Student: The target is a DUF458 domain-containing protein from Eubacteriales, possibly just one domain of it: MYSLTYGEVSFQEMVSIIKAYAVQDQDLEYVIAVGTDSQNSDFTKVPVTVGIHRIINKVGKGGIYFYEIKKIKKINNIRQKIFYETNLSIELALKLNHTFEESNIPHEIQVHVDVGYNGPTSQYVSEIKGWVKACGFQCIIKPDSYMASSVANRLSK

The starting nanobody, numbered sequentially rather than by an antibody scheme, is: QVQLVESGGGLVQPGGSLRLSCAASGITSSIAAGGWYRQAPGKQRELVARSAQGSYTKYADSVKGRFTISRDNDKSTVYLQMNSLKPEDTAVYYCNIFWLNLERGILRESWGQGTQVTVSS

Predicted structure:
Amino acid sequence: MYSLTYGEVSFQEMVSIIKAYAVQDQDLEYVIAVGTDSQNSDFTKVPVTVGIHRIINKVGKGGIYFYEIKKIKKINNIRQKIFYETNLSIELALKLNHTFEESNIPHEIQVHVDVGYNGPTSQYVSEIKGWVKACGFQCIIKPDSYMASSVANRLSK
Amino acid sequence: QVQLVESGGGLVQPGGSLRLSCAASGITSSIAAGGWYRQAPGKQRELVARSAQGSYTKYADSVKGRFTISRDNDKSTVYLQMNSLKPEDTAVYYCNIFWLNLERGILRESWGQGTQVTVSS
Repeated sequence: MYSLTYGEVSFQEMVSIIKAYAVQDQDLEYVIAVGTDSQNSDFTKVPVTVGIHRIINKVGKGGIYFYEIKKIKKINNIRQKIFYETNLSIELALKLNHTFEESNIPHEIQVHVDVGYNGPTSQYVSEIKGWVKACGFQCIIKPDSYMASSVANRLSK
Repeated sequence: QVQLVESGGGLVQPGGSLRLSCAASGITSSIAAGGWYRQAPGKQRELVARSAQGSYTKYADSVKGRFTISRDNDKSTVYLQMNSLKPEDTAVYYCNIFWLNLERGILRESWGQGTQVTVSS
């Protein structure tokens, strides 16, 4: 995993940094968010992004971000791409959830998916939300899915 | 749309055990997530147990330690082992499965029609 602040870190180092951030002030709310996105027509570089944010007055303030670029075979089918990206995010979210449960740290994990009710991906929203919820996570879609759009896309360049 | 077949329900004495099965035929996808829900007369449907990829499981507090969910991807089947059954466990039990095939771009949700479990004192 890579961070703009910490450089290259192992998964365990990333978890330790997130844990330290989450326990600094037990009166604050924190959100852990996972997202995946790739460039428009070329699905060979897929950034998987993790972030933790403080919630102050119902608004996210500050945070720490980590990412990993997955190299895959090109996927030309938009449906296959979306399900593949969602699966990557779920796999990472499950790994994070397992690690935090072992530490007894209260946490909530959101999975961000770049789909929305308005646009070409609207037909997939119901199934994807159901799937993410069935895996134990809150599903965030457009326009609020910042980990699956702006952050993940920016980091892929 | 695929229909699921639940089996293993029935009448049992308190303290007894049942094993519910939920299967489908003709499916080439794997189980991404599976679960069991129940609904007693006059009550809302509630989650009993859920299993997902990566060894994720979740249980309702009322069944924790007594029930065990499991999956067999080769048989496309989800199981619920119910031990130490109580009259309060009496309900219609429904299975729910999300099917996934990444290579074919398939994601589908299926529900069973329900199987009755009755625990009589």

Where do they meet?

Tutor: On a helical surface of the target, where Phe83, Leu94, Trp131, Ala134 and Cys135 offer nonpolar contact among polar residues such as Arg79, Gln80, Asn87 and Glu127. The binder's CDR1 sits by Trp131 and Ala134, CDR2 reaches toward Leu94 and Cys135, and CDR3 covers Phe83 and Trp131. All structures and binding effects here are computed estimates, untested by experiment.

Student: What happens with tyrosine in place of the binder's Arg50, glycine in place of Ala52, tyrosine in place of Phe98 and glutamate in place of Leu100?

Tutor: Computed binding goes down sharply. In the starting design, Arg50 hydrogen-bonds to the backbone of target Lys133, Ala52 touches Cys135, and Phe98 and Leu100 lie against Trp131. The variant has no reliable placement, and no single mutation can be blamed.

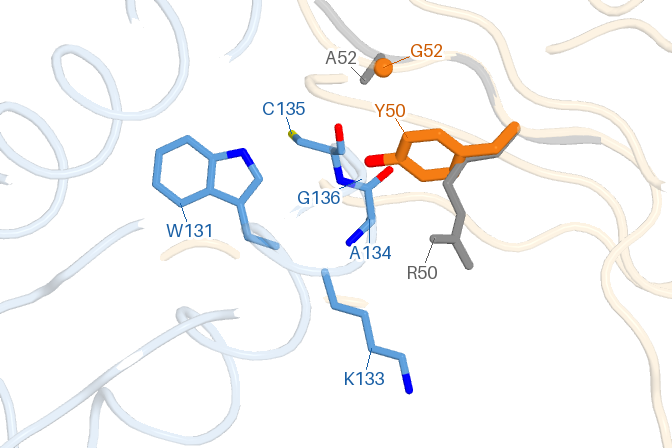
Tyrosine in place of Arg50 and glycine in place of Ala52, overlaid on the earlier pose near target Lys133, Ala134 and Cys135, with old side chains gray, new ones orange and target residues blue. These views use one predicted model apiece and draw its polar contacts as dashes; the text counts only contacts that most of the models share.

Student: And leucine in place of Ala33, tyrosine in place of Phe98, tryptophan in place of Leu100 and glutamine in place of Glu103?

Tutor: This ranks far worse than the start. Ala33, Phe98 and Leu100 originally fit against target Trp131 or Ala134, while Glu103 makes a backbone hydrogen bond with Gln80. Larger side chains may crowd that patch, but the new arrangement is too uncertain to tell.

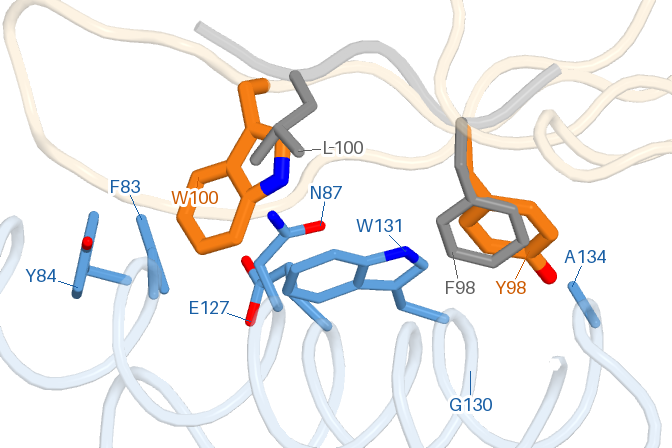
Tyrosine in place of Phe98 and tryptophan in place of Leu100, overlaid on the earlier pose near target Phe83, Trp131 and Ala134.

Student: What about arginine in place of Gln53, in CDR2?

Tutor: Predicted affinity falls steeply. Glutamine hydrogen-bonds to target Asn87, whereas the longer, charged arginine leaves the nanobody without a convincing fit. The starting design remains the current lead.

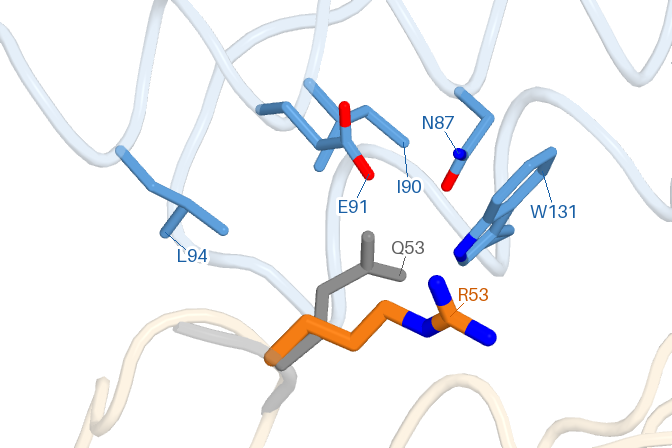
Arginine in place of Gln53, overlaid on the earlier pose near target Asn87 and Glu91.

Student: Suppose we put phenylalanine in place of Ala52, serine in place of both Gly105 and Ile106, and valine in place of Leu107?

Tutor: That ranks better and becomes the current lead. Phe52 keeps alanine's contact with target Cys135 and also reaches Leu94, plausibly burying more nonpolar surface. In CDR3, Ser105 settles against target Arg79 and Phe83, with a backbone hydrogen bond to Arg79, while position 106 stays peripheral. Val107 retains Phe83 and Trp131, trading leucine's packing against Glu127 and Ile128 for a backbone hydrogen bond with Glu127.

Elsewhere, binder Tyr56 gains target Lys95 and His98, but binder Ala32 loses Trp131, Leu102 loses Tyr84, and Arg50 loses its bond to Lys133. The credit belongs to the combination.

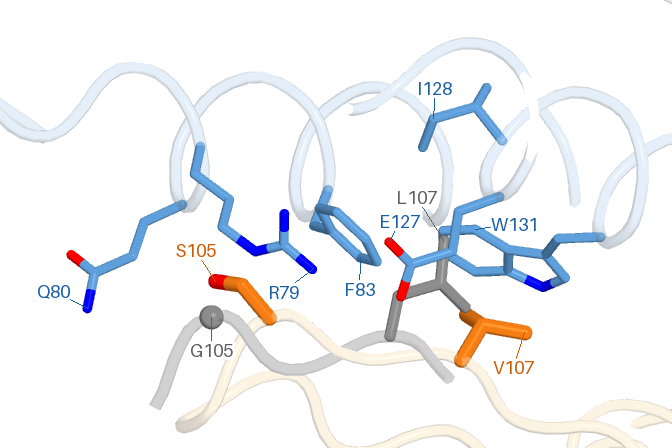
Valine in place of Leu107 and serine in place of Gly105, with target Arg79, Phe83, Glu127 and Trp131.

Student: How does lysine in place of Arg104 fare?

Tutor: The ranking hardly moves, so arginine stays. This CDR3 residue only grazes target Arg79, and lysine makes no lasting contact, so there seems little to gain or lose.

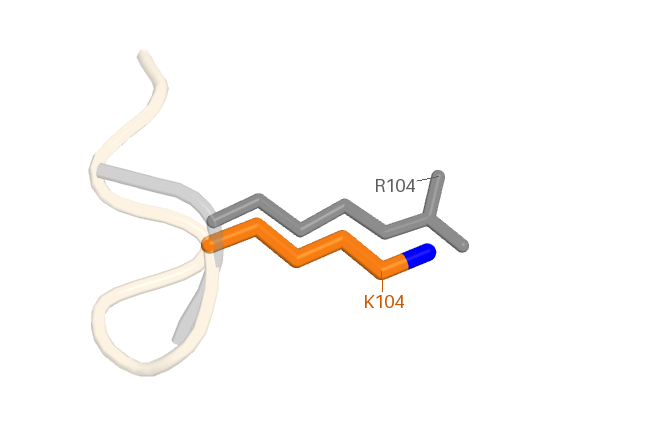
Lysine in place of Arg104, with no target residue near enough to draw.

Student: And aspartate in place of Leu100?

Tutor: It ranks far lower. Leucine rests against target Trp131, and with aspartate no dependable complex emerges. A short, charged side chain is costly to strip of water and is probably a poor partner for that aromatic ring.

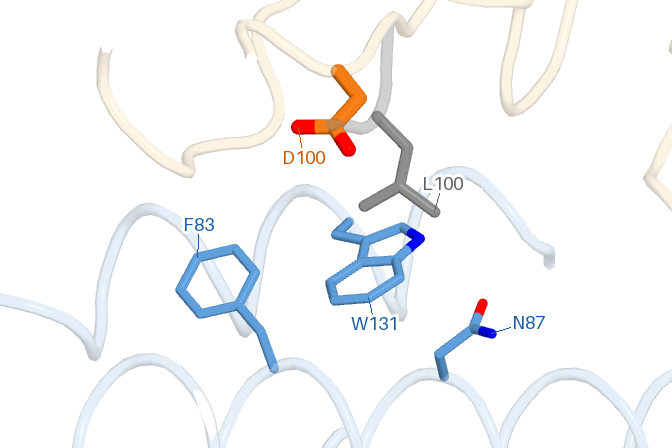
Aspartate in place of Leu100, overlaid on the earlier pose near target Phe83, Asn87 and Trp131.

Student: What does valine in place of Ala33 do in CDR1?

Tutor: Predicted affinity rises, and Val33 joins the current lead. Alanine touches target Ala134, while valine reaches Cys135 as well. Its extra methyl groups may fill a little spare room beside these small residues.

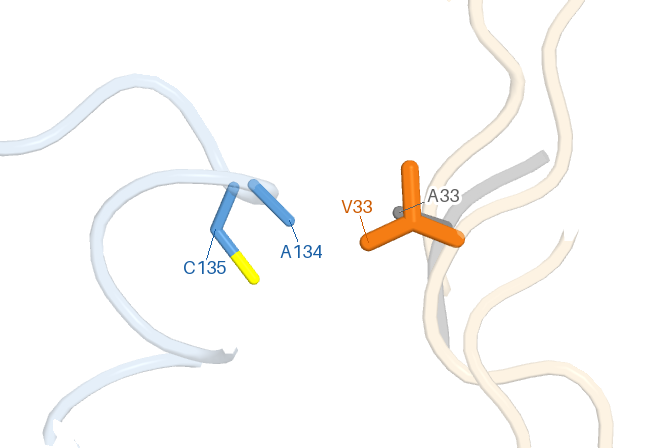
Valine in place of Ala33, beside target Ala134 and Cys135.

Student: What about asparagine in place of Tyr56, tryptophan in place of Phe98, glycine in place of Ser105 and proline in place of Val107?

Tutor: Computed binding goes far down. In the current lead, Tyr56 lies along target Leu94, Lys95 and His98, Phe98 meets Ala134, and Ser105 and Val107 touch Phe83 and make backbone hydrogen bonds. Losing tyrosine's ring or constraining the loop with proline could hurt, but the variant's placement is unresolved and the causes cannot be separated.

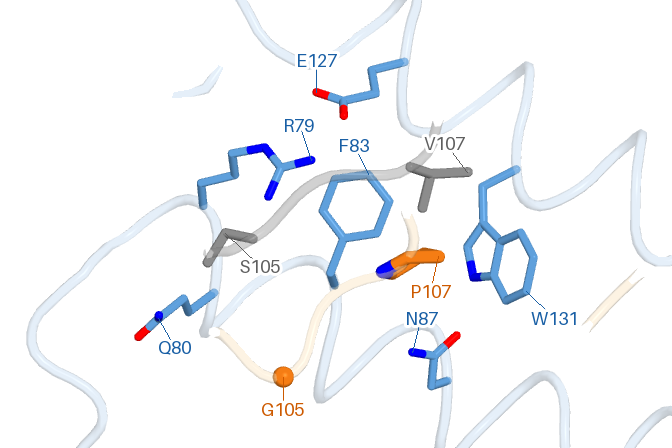
Proline in place of Val107 and glycine in place of Ser105, with target Arg79, Phe83, Glu127 and Trp131.

Student: How does arginine in place of Gln53 behave in the current lead?

Tutor: It ranks worse, so glutamine stays. Here Gln53 only brushes target Asn87, Glu91 and Leu94, whereas arginine hydrogen-bonds to Asn87 and forms a salt bridge with Glu91. Those contacts do not explain the decline: an added salt bridge is no guarantee of a better design.

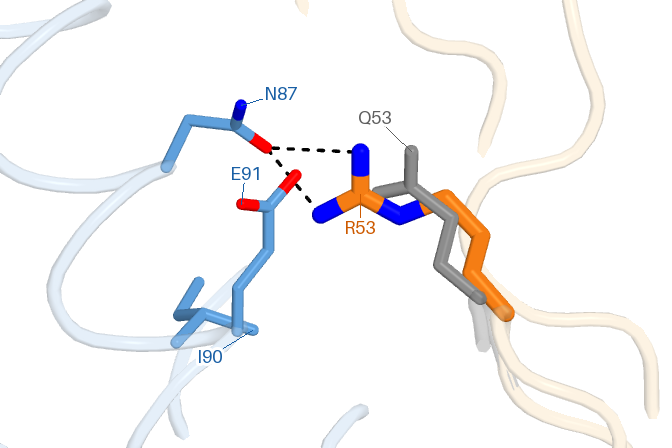
Arginine in place of Gln53, with target Asn87, Ile90 and Glu91.

Student: And threonine in place of Val33, proline in place of Phe98, glycine in place of Ser105 and threonine in place of Ser106?

Tutor: There is a large fall in predicted affinity. Val33 and Phe98 normally meet target Ala134, and the serines lie near Arg79 and Phe83. Proline removes an aromatic ring and might distort the base of CDR3, though without a trustworthy structure that is conjecture.

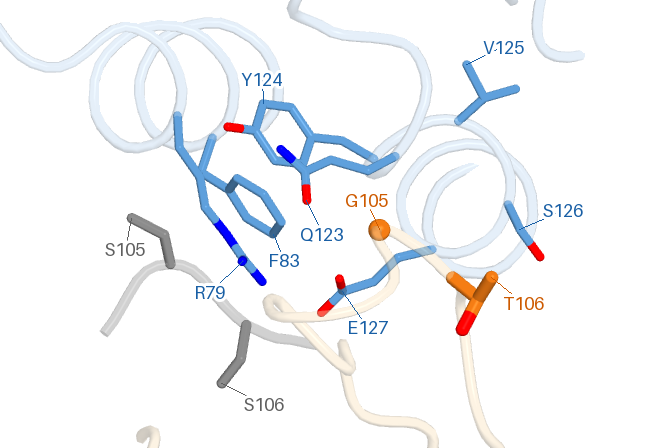
Glycine in place of Ser105 and threonine in place of Ser106, overlaid on the earlier pose near target Arg79, Phe83 and Glu127.

Student: What comes of lysine in place of Tyr56?

Tutor: The variant ranks far worse. Tyrosine spreads across target Leu94, Lys95 and His98, while the lysine variant finds no well-defined position. It probably misses the broad ring, and its positive charge may be unwelcome near Lys95.

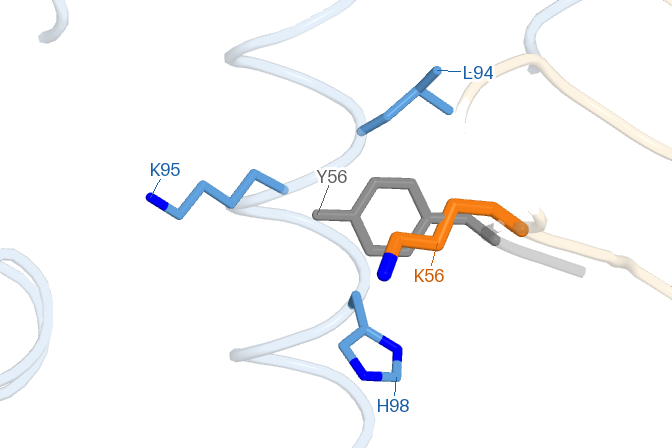
Lysine in place of Tyr56, with target Leu94, Lys95 and His98.

Student: And glycine in place of Ser105 on its own?

Tutor: Computed binding goes up, so the current lead regains its original glycine. The backbone hydrogen bond with target Arg79 survives, although serine's packing against Arg79 and Phe83 goes. The contacts alone do not explain the gain; perhaps glycine lets the loop turn with less strain. This mutation also appears in two much poorer combinations, showing how a group can hide a useful change.

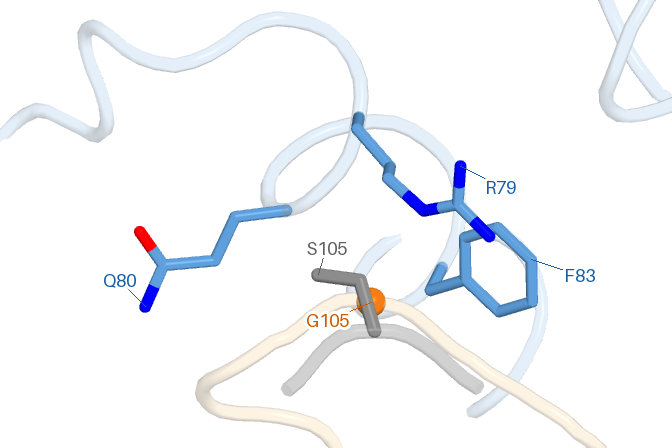
Glycine in place of Ser105, with target Arg79, Gln80 and Phe83.

Student: What about histidine in place of the binder's Phe98?

Tutor: Predicted affinity is about level, and phenylalanine is kept. Both rings rest against target Ala134, suggesting that a somewhat smaller, more polar ring can do the same job.

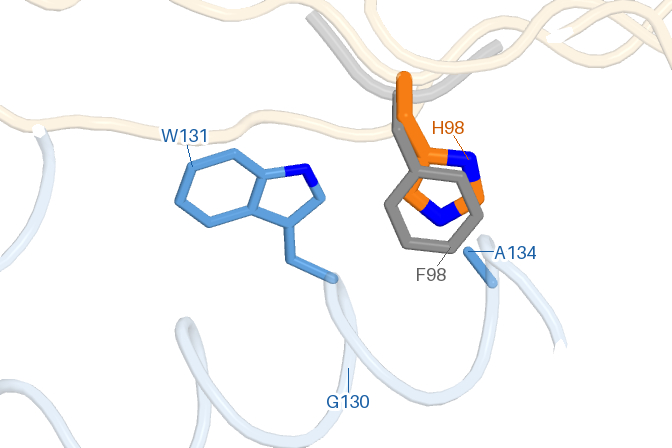
Histidine in place of Phe98, with target Gly130, Trp131 and Ala134.

Student: How about phenylalanine in place of Tyr56?

Tutor: It ranks about the same and is not adopted. Phenylalanine preserves the contacts with target Leu94, Lys95 and His98, and binder Glu103 picks up a backbone hydrogen bond with Gln80. Taken with the lysine result, this suggests that the ring matters more than the hydroxyl.

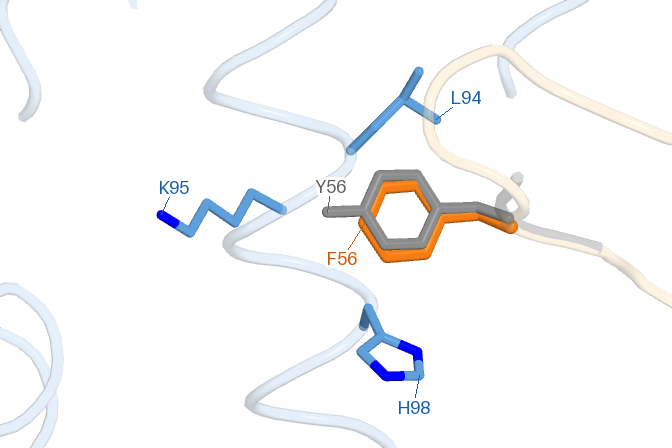
Phenylalanine in place of Tyr56, with target Leu94, Lys95 and His98.

Student: And leucine in place of Arg104?

Tutor: Computed binding is essentially unchanged, so Arg104 remains. Either residue just skims target Arg79. Since lysine and leucine are both tolerated, charge seems unimportant here.

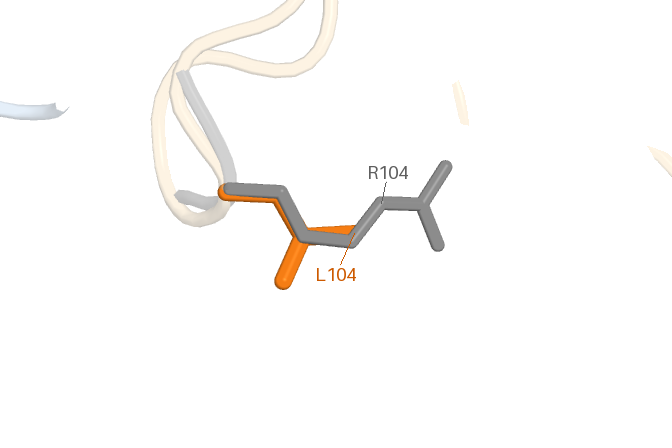
Leucine in place of Arg104, with no target residue close enough to show.

Student: What happens with glutamate in place of Gly105?

Tutor: Predicted affinity falls a long way. Glycine makes the backbone hydrogen bond with target Arg79, and although glutamate might seem a natural partner for arginine, no credible complex results. Glycine outranks both serine and glutamate, which suggests limited room or a backbone shape that disfavors side chains.

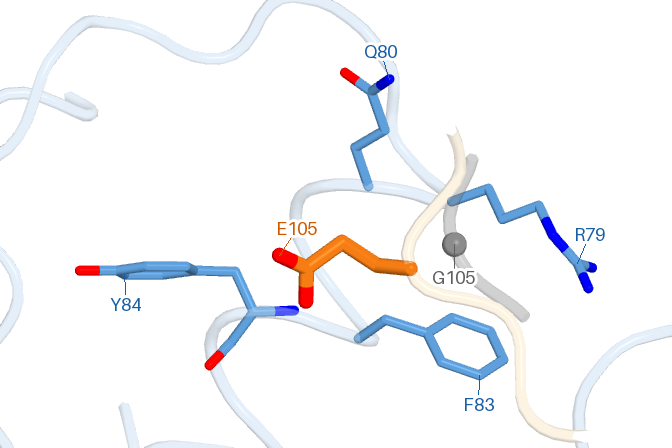
Glutamate in place of Gly105, with target Arg79, Gln80, Phe83 and Tyr84.

Student: What about methionine in place of Glu103?

Tutor: The ranking holds steady, and glutamate stays. Glu103 has only a glancing contact with target Gln80, while Met103 makes a backbone hydrogen bond with it. That bond also appears with glutamate in other designs, so it does not seem to need methionine.

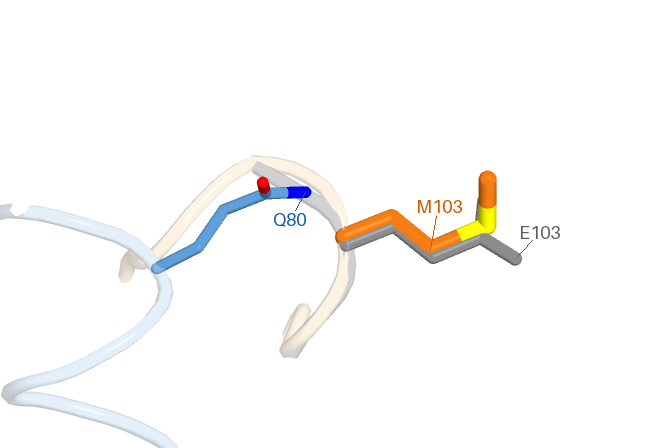
Methionine in place of Glu103, beside target Gln80.

Student: And isoleucine in place of Val107?

Tutor: Computed binding stays much the same, so valine is retained. Both branched side chains lie against target Phe83 and Trp131. Isoleucine presses against Glu127 where valine has a backbone hydrogen bond, an apparently even trade.

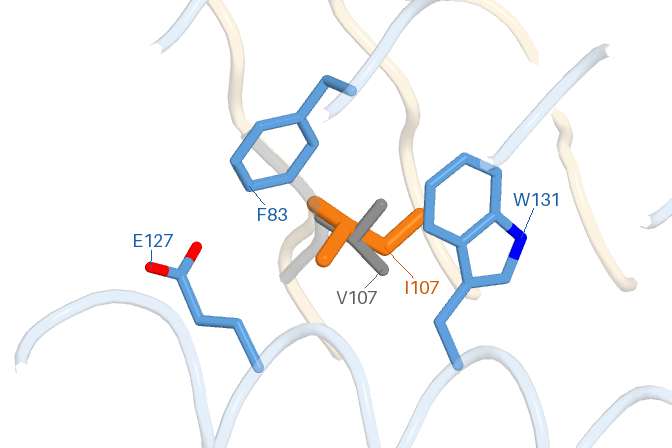
Isoleucine in place of Val107, with target Phe83, Glu127 and Trp131.

Student: Which design is best overall?

Tutor: The current lead, with valine in place of Ala33, phenylalanine in place of Ala52, serine in place of Ile106 and valine in place of Leu107. It ranks far higher than the start, and its interface is predicted with confidence.

Its sequence is: QVQLVESGGGLVQPGGSLRLSCAASGITSSIAVGGWYRQAPGKQRELVARSFQGSYTKYADSVKGRFTISRDNDKSTVYLQMNSLKPEDTAVYYCNIFWLNLERGSVRESWGQGTQVTVSS

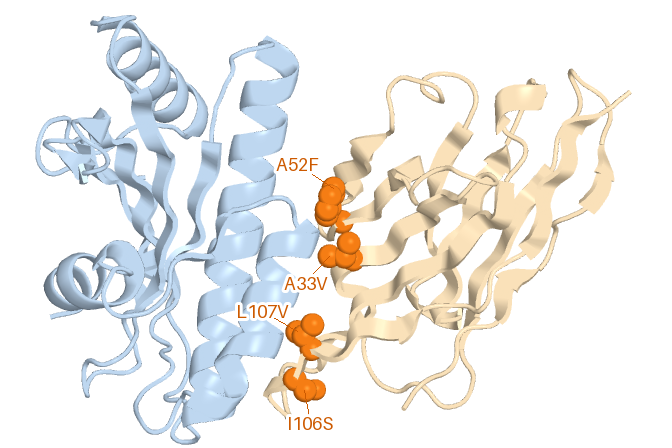
The whole final complex, with the target pale blue, the binder pale orange and side chains that differ from the start as orange spheres.

Student: So what does this target want from a binder?

Tutor: The predictions favor well-fitted nonpolar side chains across its helices. In CDR3, Leu100, Leu102 and valine or isoleucine at 107 cover target Phe83 and Trp131. Valine at 33 and phenylalanine or histidine at 98 meet target Ala134. In CDR2, tyrosine or phenylalanine at 56 lies along target Leu94, Lys95 and His98, and Phe52 spans Leu94 and Cys135, though its own contribution is never isolated.

Around these sit modelled hydrogen bonds, from binder Arg50 to the backbone of target Ala134, from Gln53 to Asn87, and a backbone bond between Gly105 and Arg79. Binder positions 103 and 104 look tolerant. The predictions favor keeping glycine at 105 and avoiding new charges within the interface, particularly aspartate at 100, lysine at 56, glutamate at 105 and arginine at 53, even where the target offers an opposite charge nearby.